# Side-chain changes in a nanobody against an ABM domain protein

The target is an ABM domain-containing protein from Nocardioidaceae.

Target sequence: MPEILILEFAGIGEDVYHAVNAQLGIDPAARTGDLPAGLRHHQAGTTAAGNLVVIELWDSQEANTAFMESRLGPALGQAGVPEPVRAEWVPTIGVIEPW

Starting nanobody, numbered sequentially along the chain: QVQLQESGGGLVQAGGSLRLSCAASGTTFRPFLMGWYRQAPGKEREFVATISSSGTTNYADSVKGRFTISRDNAKNTVYLQMNSLKPEDTAVYYCAVWIIRRDGRNVLASYWGQGTQVTVSS

Predicted complex (target, then binder):
Amino acid sequence: MPEILILEFAGIGEDVYHAVNAQLGIDPAARTGDLPAGLRHHQAGTTAAGNLVVIELWDSQEANTAFMESRLGPALGQAGVPEPVRAEWVPTIGVIEPW
Amino acid sequence: QVQLQESGGGLVQAGGSLRLSCAASGTTFRPFLMGWYRQAPGKEREFVATISSSGTTNYADSVKGRFTISRDNAKNTVYLQMNSLKPEDTAVYYCAVWIIRRDGRNVLASYWGQGTQVTVSS
Repeated sequence: MPEILILEFAGIGEDVYHAVNAQLGIDPAARTGDLPAGLRHHQAGTTAAGNLVVIELWDSQEANTAFMESRLGPALGQAGVPEPVRAEWVPTIGVIEPW
Repeated sequence: QVQLQESGGGLVQAGGSLRLSCAASGTTFRPFLMGWYRQAPGKEREFVATISSSGTTNYADSVKGRFTISRDNAKNTVYLQMNSLKPEDTAVYYCAVWIIRRDGRNVLASYWGQGTQVTVSS
């Protein structure tokens, strides 16, 4: 069963978001880079309070953990990004993709 | 509770060497990432080096070739060998560890030490 991951990072804006993607070798605008295994969807935005919110759909928590340990965590550490103030796994009830 | 114990700081002349160490205790989870950060007076904390559990390292440009990070996975301990020290390396050095807790869900957590002073005199 896929799962929804909700993350919120206090005081992290879009400049840091793009810097982390660059460290991962991922360019969303050019649609290039090696996306992690098990990632189905990724969306990110900022709140009015200036926090980064990330909402993702994953094949499993373990697929996200593998990405965190091997690629994302080192990039976050290098960028000085603290642990999220919100981290929540939600079981998926349904997924609608436009047909 | 995860606790970090740093050691190895001190006063050293320019061109000298120091070796920092930091042991993480109070957890059964092996940190997947361990690292060193520093903060000089009046400046923001900056990244120095990280090492993954598999041994992959990253360094700030300002320390490449002079500093070497290593870790002992059995002891959950990270080391920073600092060679060819310069006055601009003077700072409080902090260790940090990153753990995925697997207590029913996989949650990222980070822990930080209290810091150790490194002073490099000219």

All structures and binding effects described here were computed, not measured.

## Step 1: Ile100Tyr

Ile100Tyr ranked far below the starting nanobody, which remained the parent. In the binder's CDR3 loop, Ile100 had rested against Thr65, Met68 and Glu69 on a target helix. The tyrosine variant gave no reliable model of the complex, perhaps because the larger ring did not fit the loop as it then sat.

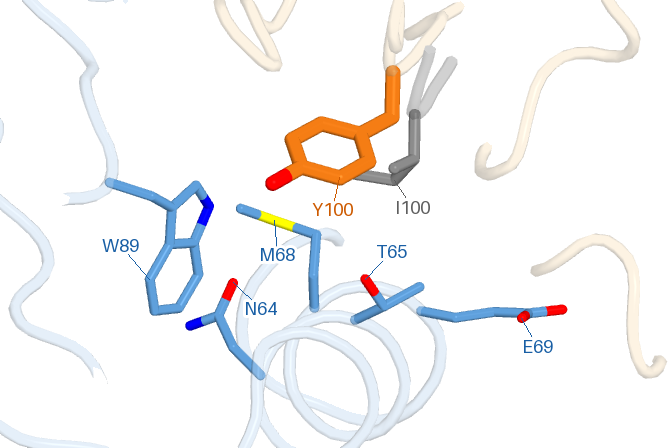
Ile100Tyr, with the old side chain in gray, the new one in orange and target Asn64, Thr65, Met68, Glu69 and Trp89 in blue. Throughout, dashed lines are the polar contacts of just the one model drawn; only those that persist from model to model count as bonds in the text.

## Step 2: Asp103Gly+Gly104Arg+Ser110Leu

With Asp103Gly+Gly104Arg+Ser110Leu, predicted affinity increased, and this variant became the parent. CDR3 position 103 made no lasting target contact before or after. Arg104 gained a backbone hydrogen bond to target Gln61, where glycine had made no steady contact. Leu110 kept serine's backbone hydrogen bond to target Glu83 and added packing against Pro82 and Glu83. Covering that loop with a nonpolar side chain may have helped, but no change can be credited alone.

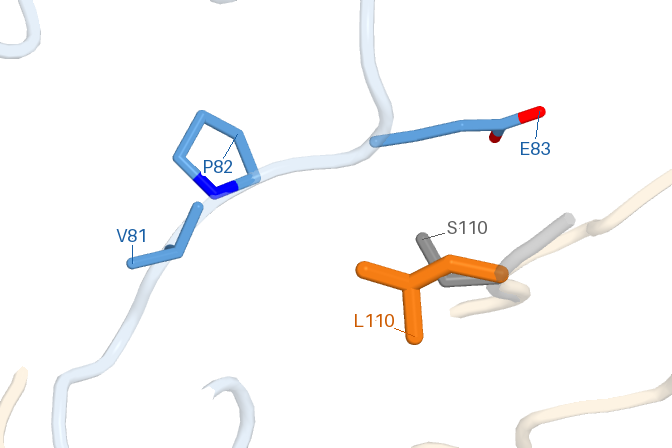
Ser110Leu beside target Val81, Pro82 and Glu83.

## Step 3: Asn58Tyr+Asn106His+Leu110Asn

Computed binding went down sharply with Asn58Tyr+Asn106His+Leu110Asn. In CDR2, Tyr58 packed against target Pro74 and Gln78, which asparagine had only grazed. However, His106 lost asparagine's hydrogen bonds to target Gln61 and Thr65 and merely brushed Ala87, while Asn110 stayed on Glu83 but left Pro82. The lost contacts plausibly outweighed the new packing.

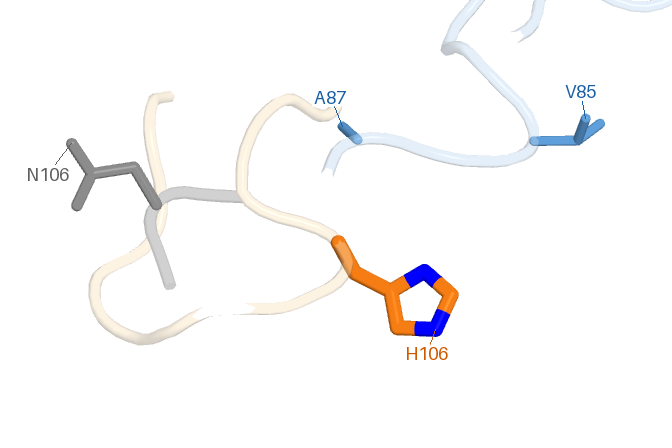
Asn106His near target Val85 and Ala87, with the old binder laid onto the new pose.

## Step 4: Phe32Tyr+Ile100Met+Asn106Lys

Phe32Tyr+Ile100Met+Asn106Lys came out far behind in the prediction. In the parent, CDR1's Phe32 and CDR3's Ile100 both leaned on target Met68 and Glu69, and Asn106 hydrogen bonded nearby. All were altered along the same target helix, and with no dependable pose for the variant, the blame could not be divided.

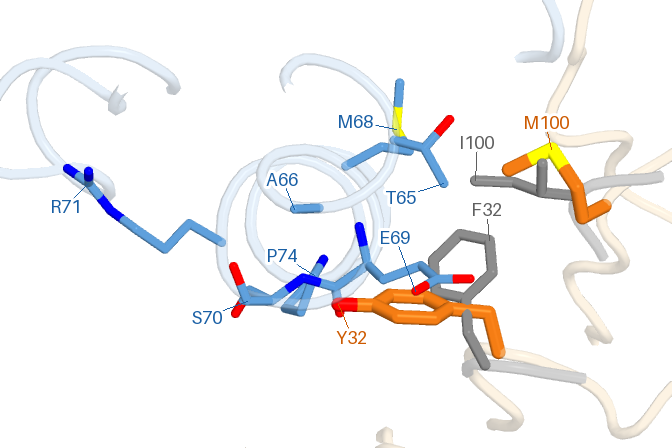
Phe32Tyr and Ile100Met laid onto the parent's pose, near target Thr65, Met68 and Glu69.

## Step 5: Ile100Ala

The Ile100Ala variant was predicted to bind much more weakly, and its placement on the target was uncertain. A lone methyl group probably could not replace isoleucine's packing against target Thr65, Met68 and Glu69, suggesting that this position needed some bulk.

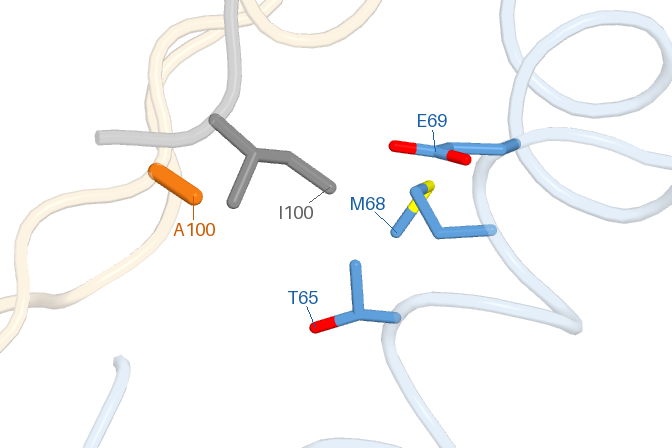
Ile100Ala facing target Thr65, Met68 and Glu69.

## Step 6: Leu110Asn

On its own, Leu110Asn ranked lower than the parent. Asparagine kept the backbone hydrogen bond and packing with target Glu83 but lost Pro82, and a short polar side chain may cover this loop poorly. The drop was smaller than in step 3, so the changes at binder positions 58 or 106 probably added to that loss.

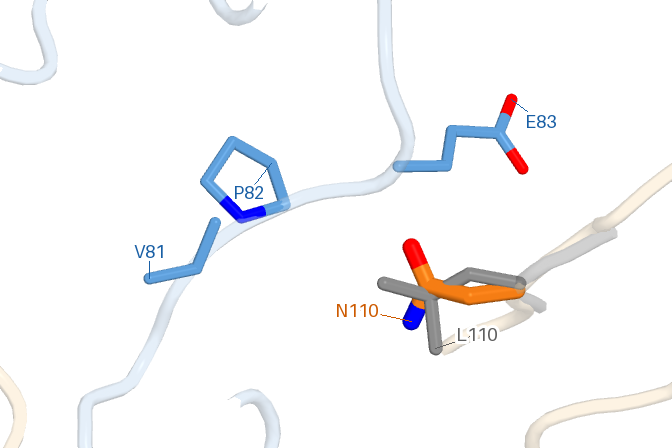
Leu110Asn next to target Val81, Pro82 and Glu83.

## Step 7: Leu108Met

Leu108Met caused a large decrease in predicted affinity. Both side chains packed against target Met68 from CDR3, but the variant lost the backbone hydrogen bond between binder Arg104 and target Gln61. Branched leucine may have seated the loop better than flexible methionine, although the contacts hardly explain so large an effect.

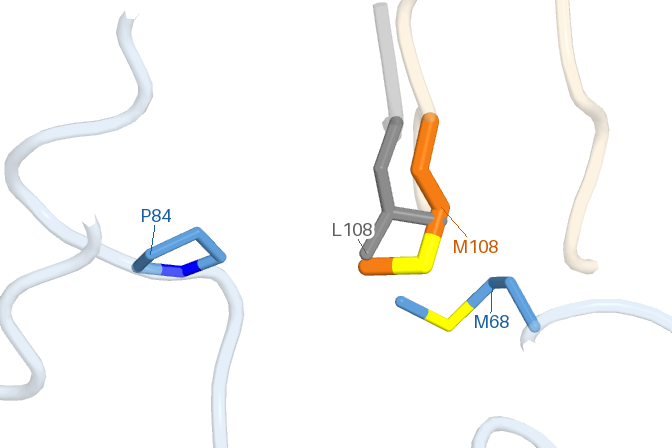
Leu108Met with target Met68 and Pro84.

## Step 8: Arg102Leu+Asn106Arg+Leu110Thr

Arg102Leu+Asn106Arg+Leu110Thr ranked much lower and yielded no trustworthy pose. In the parent, Arg102 had formed salt bridges with target Glu62 and Glu69, which leucine cannot do. The variant also replaced the hydrogen-bonding Asn106 and the leucine covering target Pro82, so any of these CDR3 changes could have contributed.

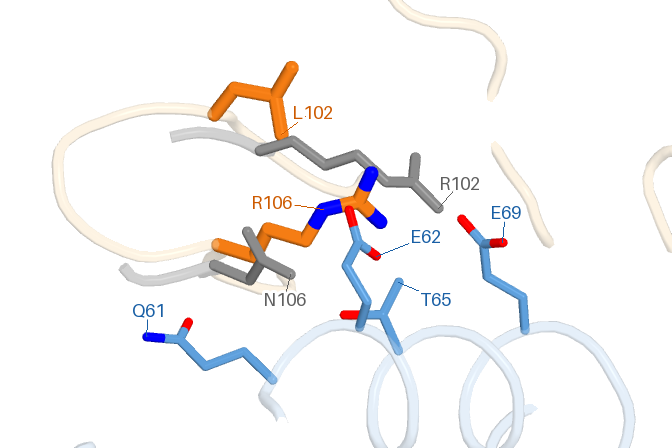
Asn106Arg and Arg102Leu laid onto the parent's pose, near target Gln61, Glu62, Thr65 and Glu69.

## Step 9: Leu108Lys

Computed binding fell steeply with Leu108Lys, and the complex could not be modelled with confidence. A charged amine is likely a poor partner for target Met68, the nonpolar residue that leucine had touched. Since methionine had also fared badly here, shape probably mattered as well as polarity.

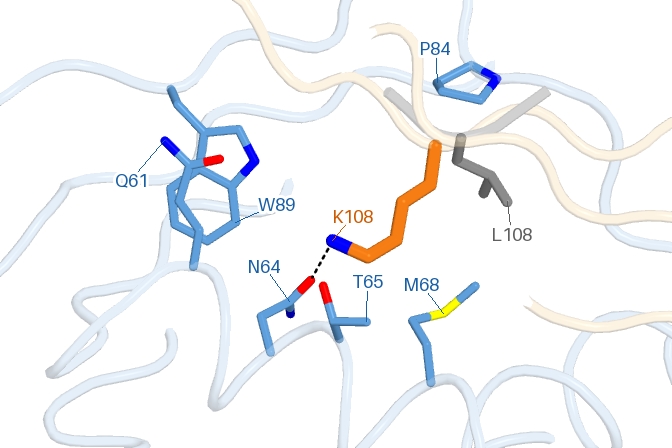
Leu108Lys among target Gln61, Asn64, Thr65, Met68, Pro84 and Trp89.

## Step 10: Ala109Arg

Ala109Arg left predicted affinity essentially unchanged and was not kept. Alanine, in CDR3, had scarcely reached target Glu83, whereas arginine formed a salt bridge with it. Such pairs often gain little on a protein surface, since both charges already interact well with water.

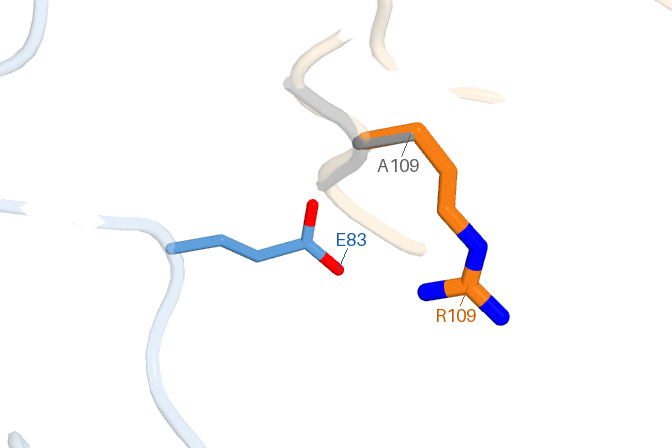
Ala109Arg beside target Glu83.

## Step 11: Ala109Pro

Ala109Pro was predicted to bind far more weakly, with no well-defined pose. Alanine had offered little contact to lose, so the backbone was the likelier cause. Proline restricts the chain and could have distorted it between Leu108 and Leu110, binder residues that both touched the target.

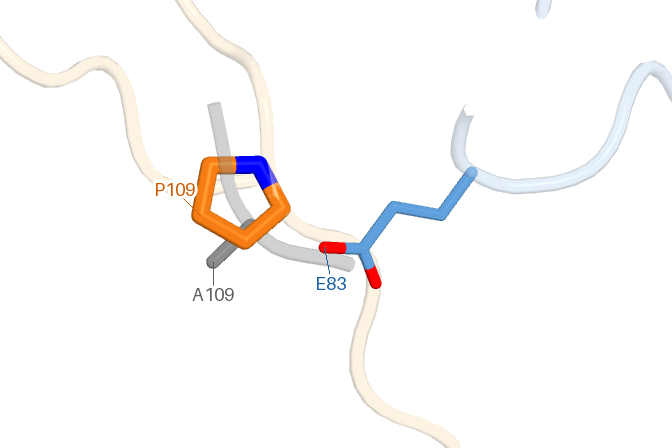
Ala109Pro laid onto the parent's pose, near target Glu83.

## Step 12: Ala109Ser

The prediction put Ala109Ser far behind the parent and gave no credible placement. The contacts do not explain this: serine adds only a hydroxyl, alanine had only skimmed target Glu83, and the much larger arginine had been tolerated.

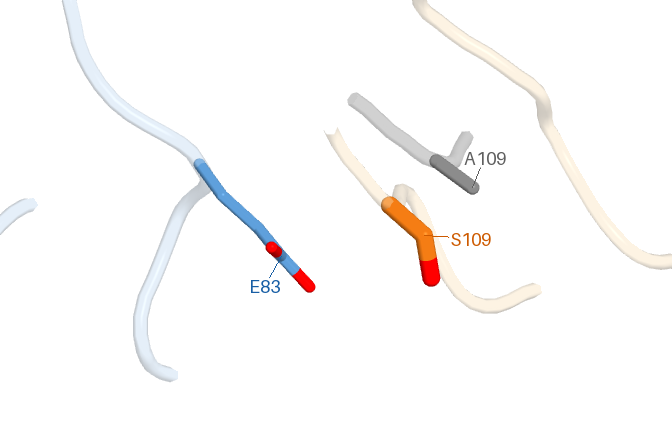
Ala109Ser alongside target Glu83.

## Step 13: Asn58Thr+Arg105Trp+Leu108Tyr

Predicted affinity decreased greatly with Asn58Thr+Arg105Trp+Leu108Tyr. Thr58 stayed as marginal as asparagine. Trp105 packed against Trp89 and Pro91 on a target strand but lacked arginine's hydrogen bond to the Trp89 backbone. Tyr108 traded packing on target Met68 for a hydrogen bond to Asn64, and binder Asn106 gained packing on Gln61. Steps 7 and 9 made the loss of Leu108 a reasonable suspect, though it was not isolated here.

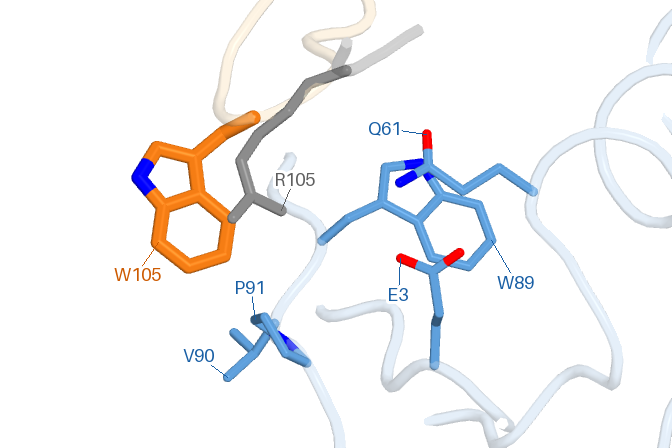
Arg105Trp near target Glu3, Gln61, Trp89, Val90 and Pro91.

## Step 14: Leu110Gln

Leu110Gln ranked about level with the parent and was not carried forward. Like asparagine, glutamine lost target Pro82, kept its hold on Glu83 and added a hydrogen bond to that residue's backbone. Its extra length may have suited the site better, though the contacts do not distinguish the two. Packing on Pro82 was apparently not essential.

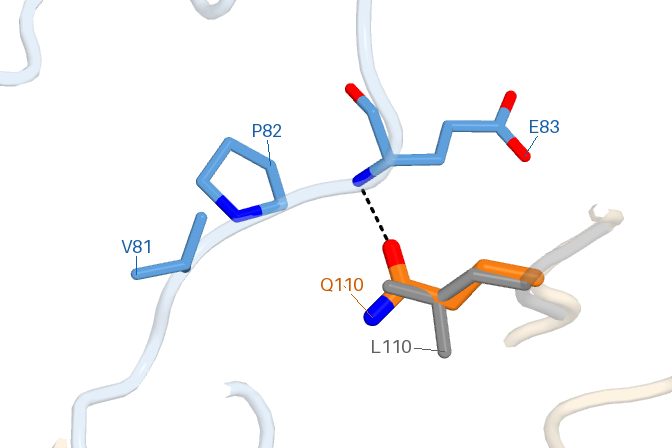
Leu110Gln against target Val81, Pro82 and Glu83.

## Step 15: Ile100Tyr

Ile100Tyr, now made alongside the changes from step 2, was predicted to bind more tightly and became the new parent. Tyrosine packed against target Thr65 and Met68 but left Glu69, and the pose shifted. Binder Leu33 gained target Gly73, and binder Trp98 moved from Gly77 to Pro82 and Glu83. Binder Arg102 lost its salt bridge to Glu69, and Arg104 its backbone hydrogen bond to Gln61.

The same change had ranked far lower in step 1. The difference was Gly103, Arg104 and Leu110, which together may have let CDR3 settle into an arrangement with room for the ring.

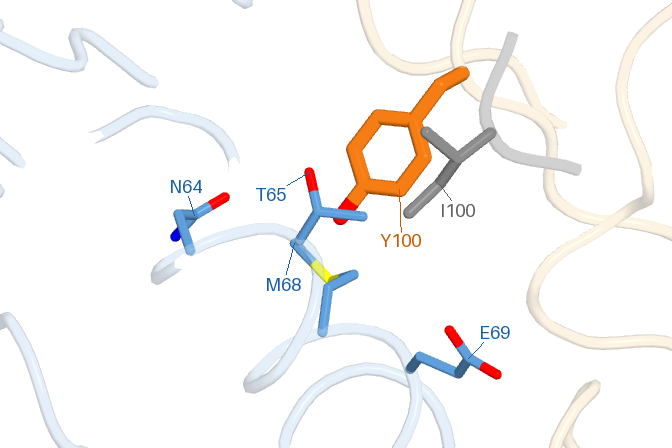
Ile100Tyr with target Asn64, Thr65, Met68 and Glu69.

## Step 16: Ala109Lys

Computed binding held steady with Ala109Lys, so the parent stayed. Lysine turned alanine's glancing contact with target Glu83 into packing and a salt bridge. As with arginine in step 10, the charge pair brought no clear predicted benefit.

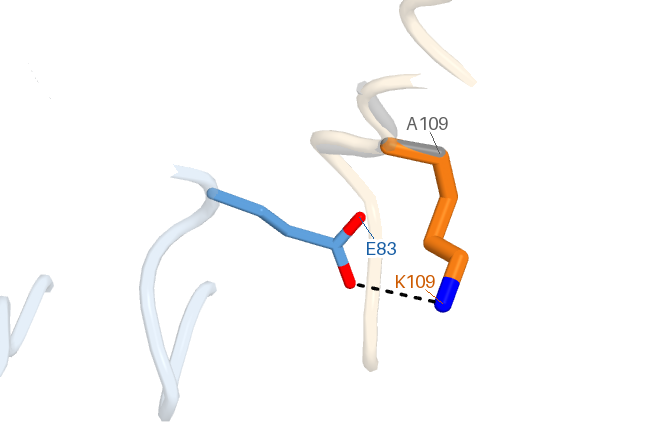
Ala109Lys next to target Glu83.

## Step 17: Tyr100Trp

Tyr100Trp came out far behind in the prediction, without a convincing pose. Tyrosine had fitted against target Thr65 and Met68, and tryptophan's wider double ring may have exceeded the space there. Together with the alanine result, this suggested a limited range of useful sizes.

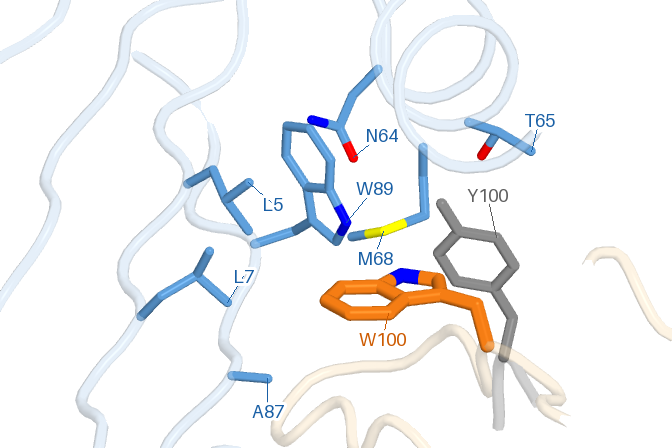
Tyr100Trp among target residues including Asn64, Thr65, Met68 and Trp89.

## Step 18: Ser52Trp+Asn58Trp+Arg104Tyr

Ser52Trp+Asn58Trp+Arg104Tyr ranked much lower, and no reliable complex emerged. CDR2's Ser52 and Asn58 had only brushed the target around Pro74, so tryptophans may have crowded that edge. In this parent, Arg104 formed a salt bridge with target Glu3, paired backbone to backbone with Trp89 and packed against Pro91. Tyrosine could not supply that charge, but the effects could not be separated.

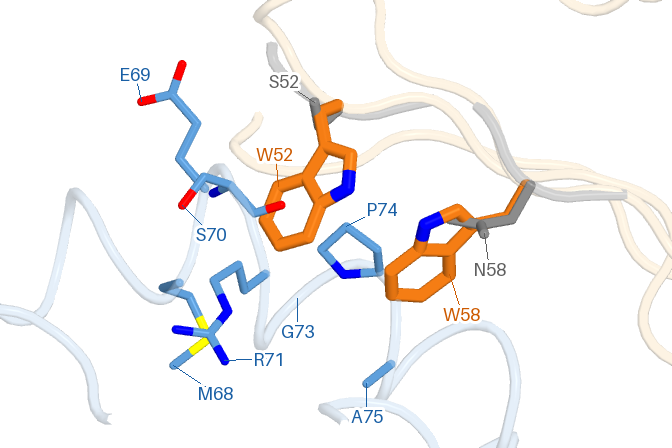
Asn58Trp and Ser52Trp laid onto the parent's pose, near target Glu69, Ser70, Gly73 and Pro74.

## Step 19: Thr56Glu+Val107Ala+Ala109Lys

Computed binding went down with Thr56Glu+Val107Ala+Ala109Lys. CDR2 position 56 still only grazed target Ser70. Ala107 kept the backbone pairing and packing with target Ala87 but lost valine's contact with Trp89, while Lys109 again paired with Glu83. Elsewhere, binder Tyr100, Arg102 and Gly103 gained contacts with target Asn64, Glu62 and Gln61, respectively, but Leu33 lost Gly73 and Trp98 lost Pro82 and Glu83.

Ala109Lys alone had been neutral, which pointed to the other changes. Trimming Val107 was the more obvious candidate, though it was never tested alone.

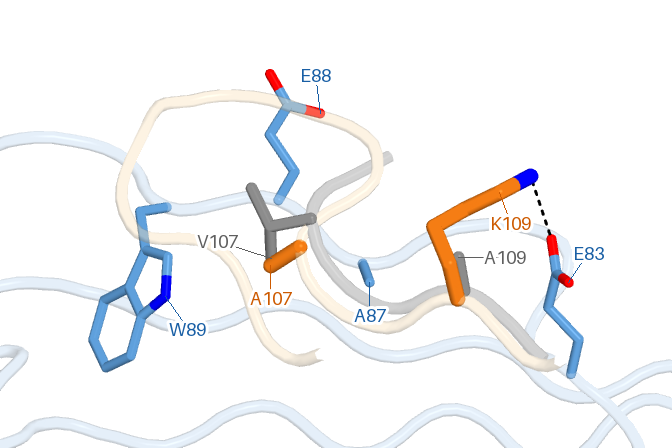
Val107Ala and Ala109Lys with target Glu83, Ala87, Glu88 and Trp89.

## The final design and what this target wants

The best design came from step 15 and carried Ile100Tyr+Asp103Gly+Gly104Arg+Ser110Leu. It ranked far higher than the starting nanobody, with moderate confidence in its modelled interface.

Final sequence: QVQLQESGGGLVQAGGSLRLSCAASGTTFRPFLMGWYRQAPGKEREFVATISSSGTTNYADSVKGRFTISRDNAKNTVYLQMNSLKPEDTAVYYCAVWIYRRGRRNVLALYWGQGTQVTVSS

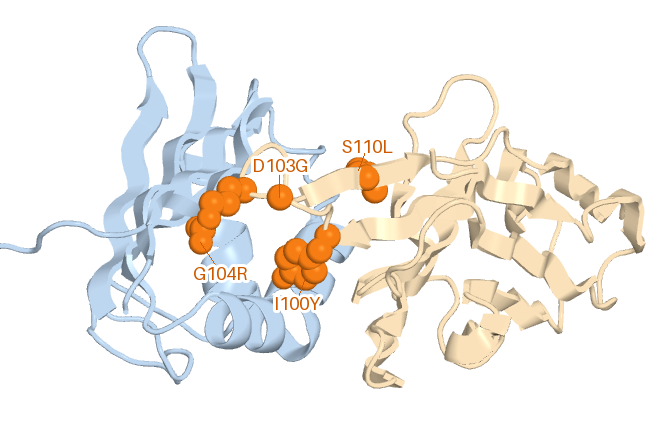
The final complex, with the target in pale blue, the binder in pale orange and the side chains that differ from the start as orange spheres.

The predictions favored nonpolar cover for target Met68, supplied by binder Phe32, Tyr100 and Leu108. Position 108 preferred leucine to every replacement tried. Position 100 needed a substantial side chain, with tyrosine favored only after the step 2 changes. Nearby, binder Leu33 and framework Phe47 packed against target Pro74 and Gln78, respectively, and Tyr37 hydrogen bonded to the Gly77 backbone, though these were never varied.

Along the target's strand, the final model paired CDR3 backbone with target backbone: Arg104 with Trp89, and Asn106 and Val107 with Ala87. It also placed Arg104's positive charge against target Glu3 and Val107's nonpolar side chain against Trp89. At the target's Pro82–Glu83 loop, binder Trp98 supplied packing and Arg101 a salt bridge, while position 110 did about equally well with leucine or glutamine. Adding a positive charge at binder position 109 brought no clear gain.

The predictions argued against alanine or tryptophan at binder position 100, proline or serine at 109, and asparagine at 110. Replacing Asn106, trimming Val107 and adding large aromatics to CDR2 also looked risky, although that evidence came only from combined changes.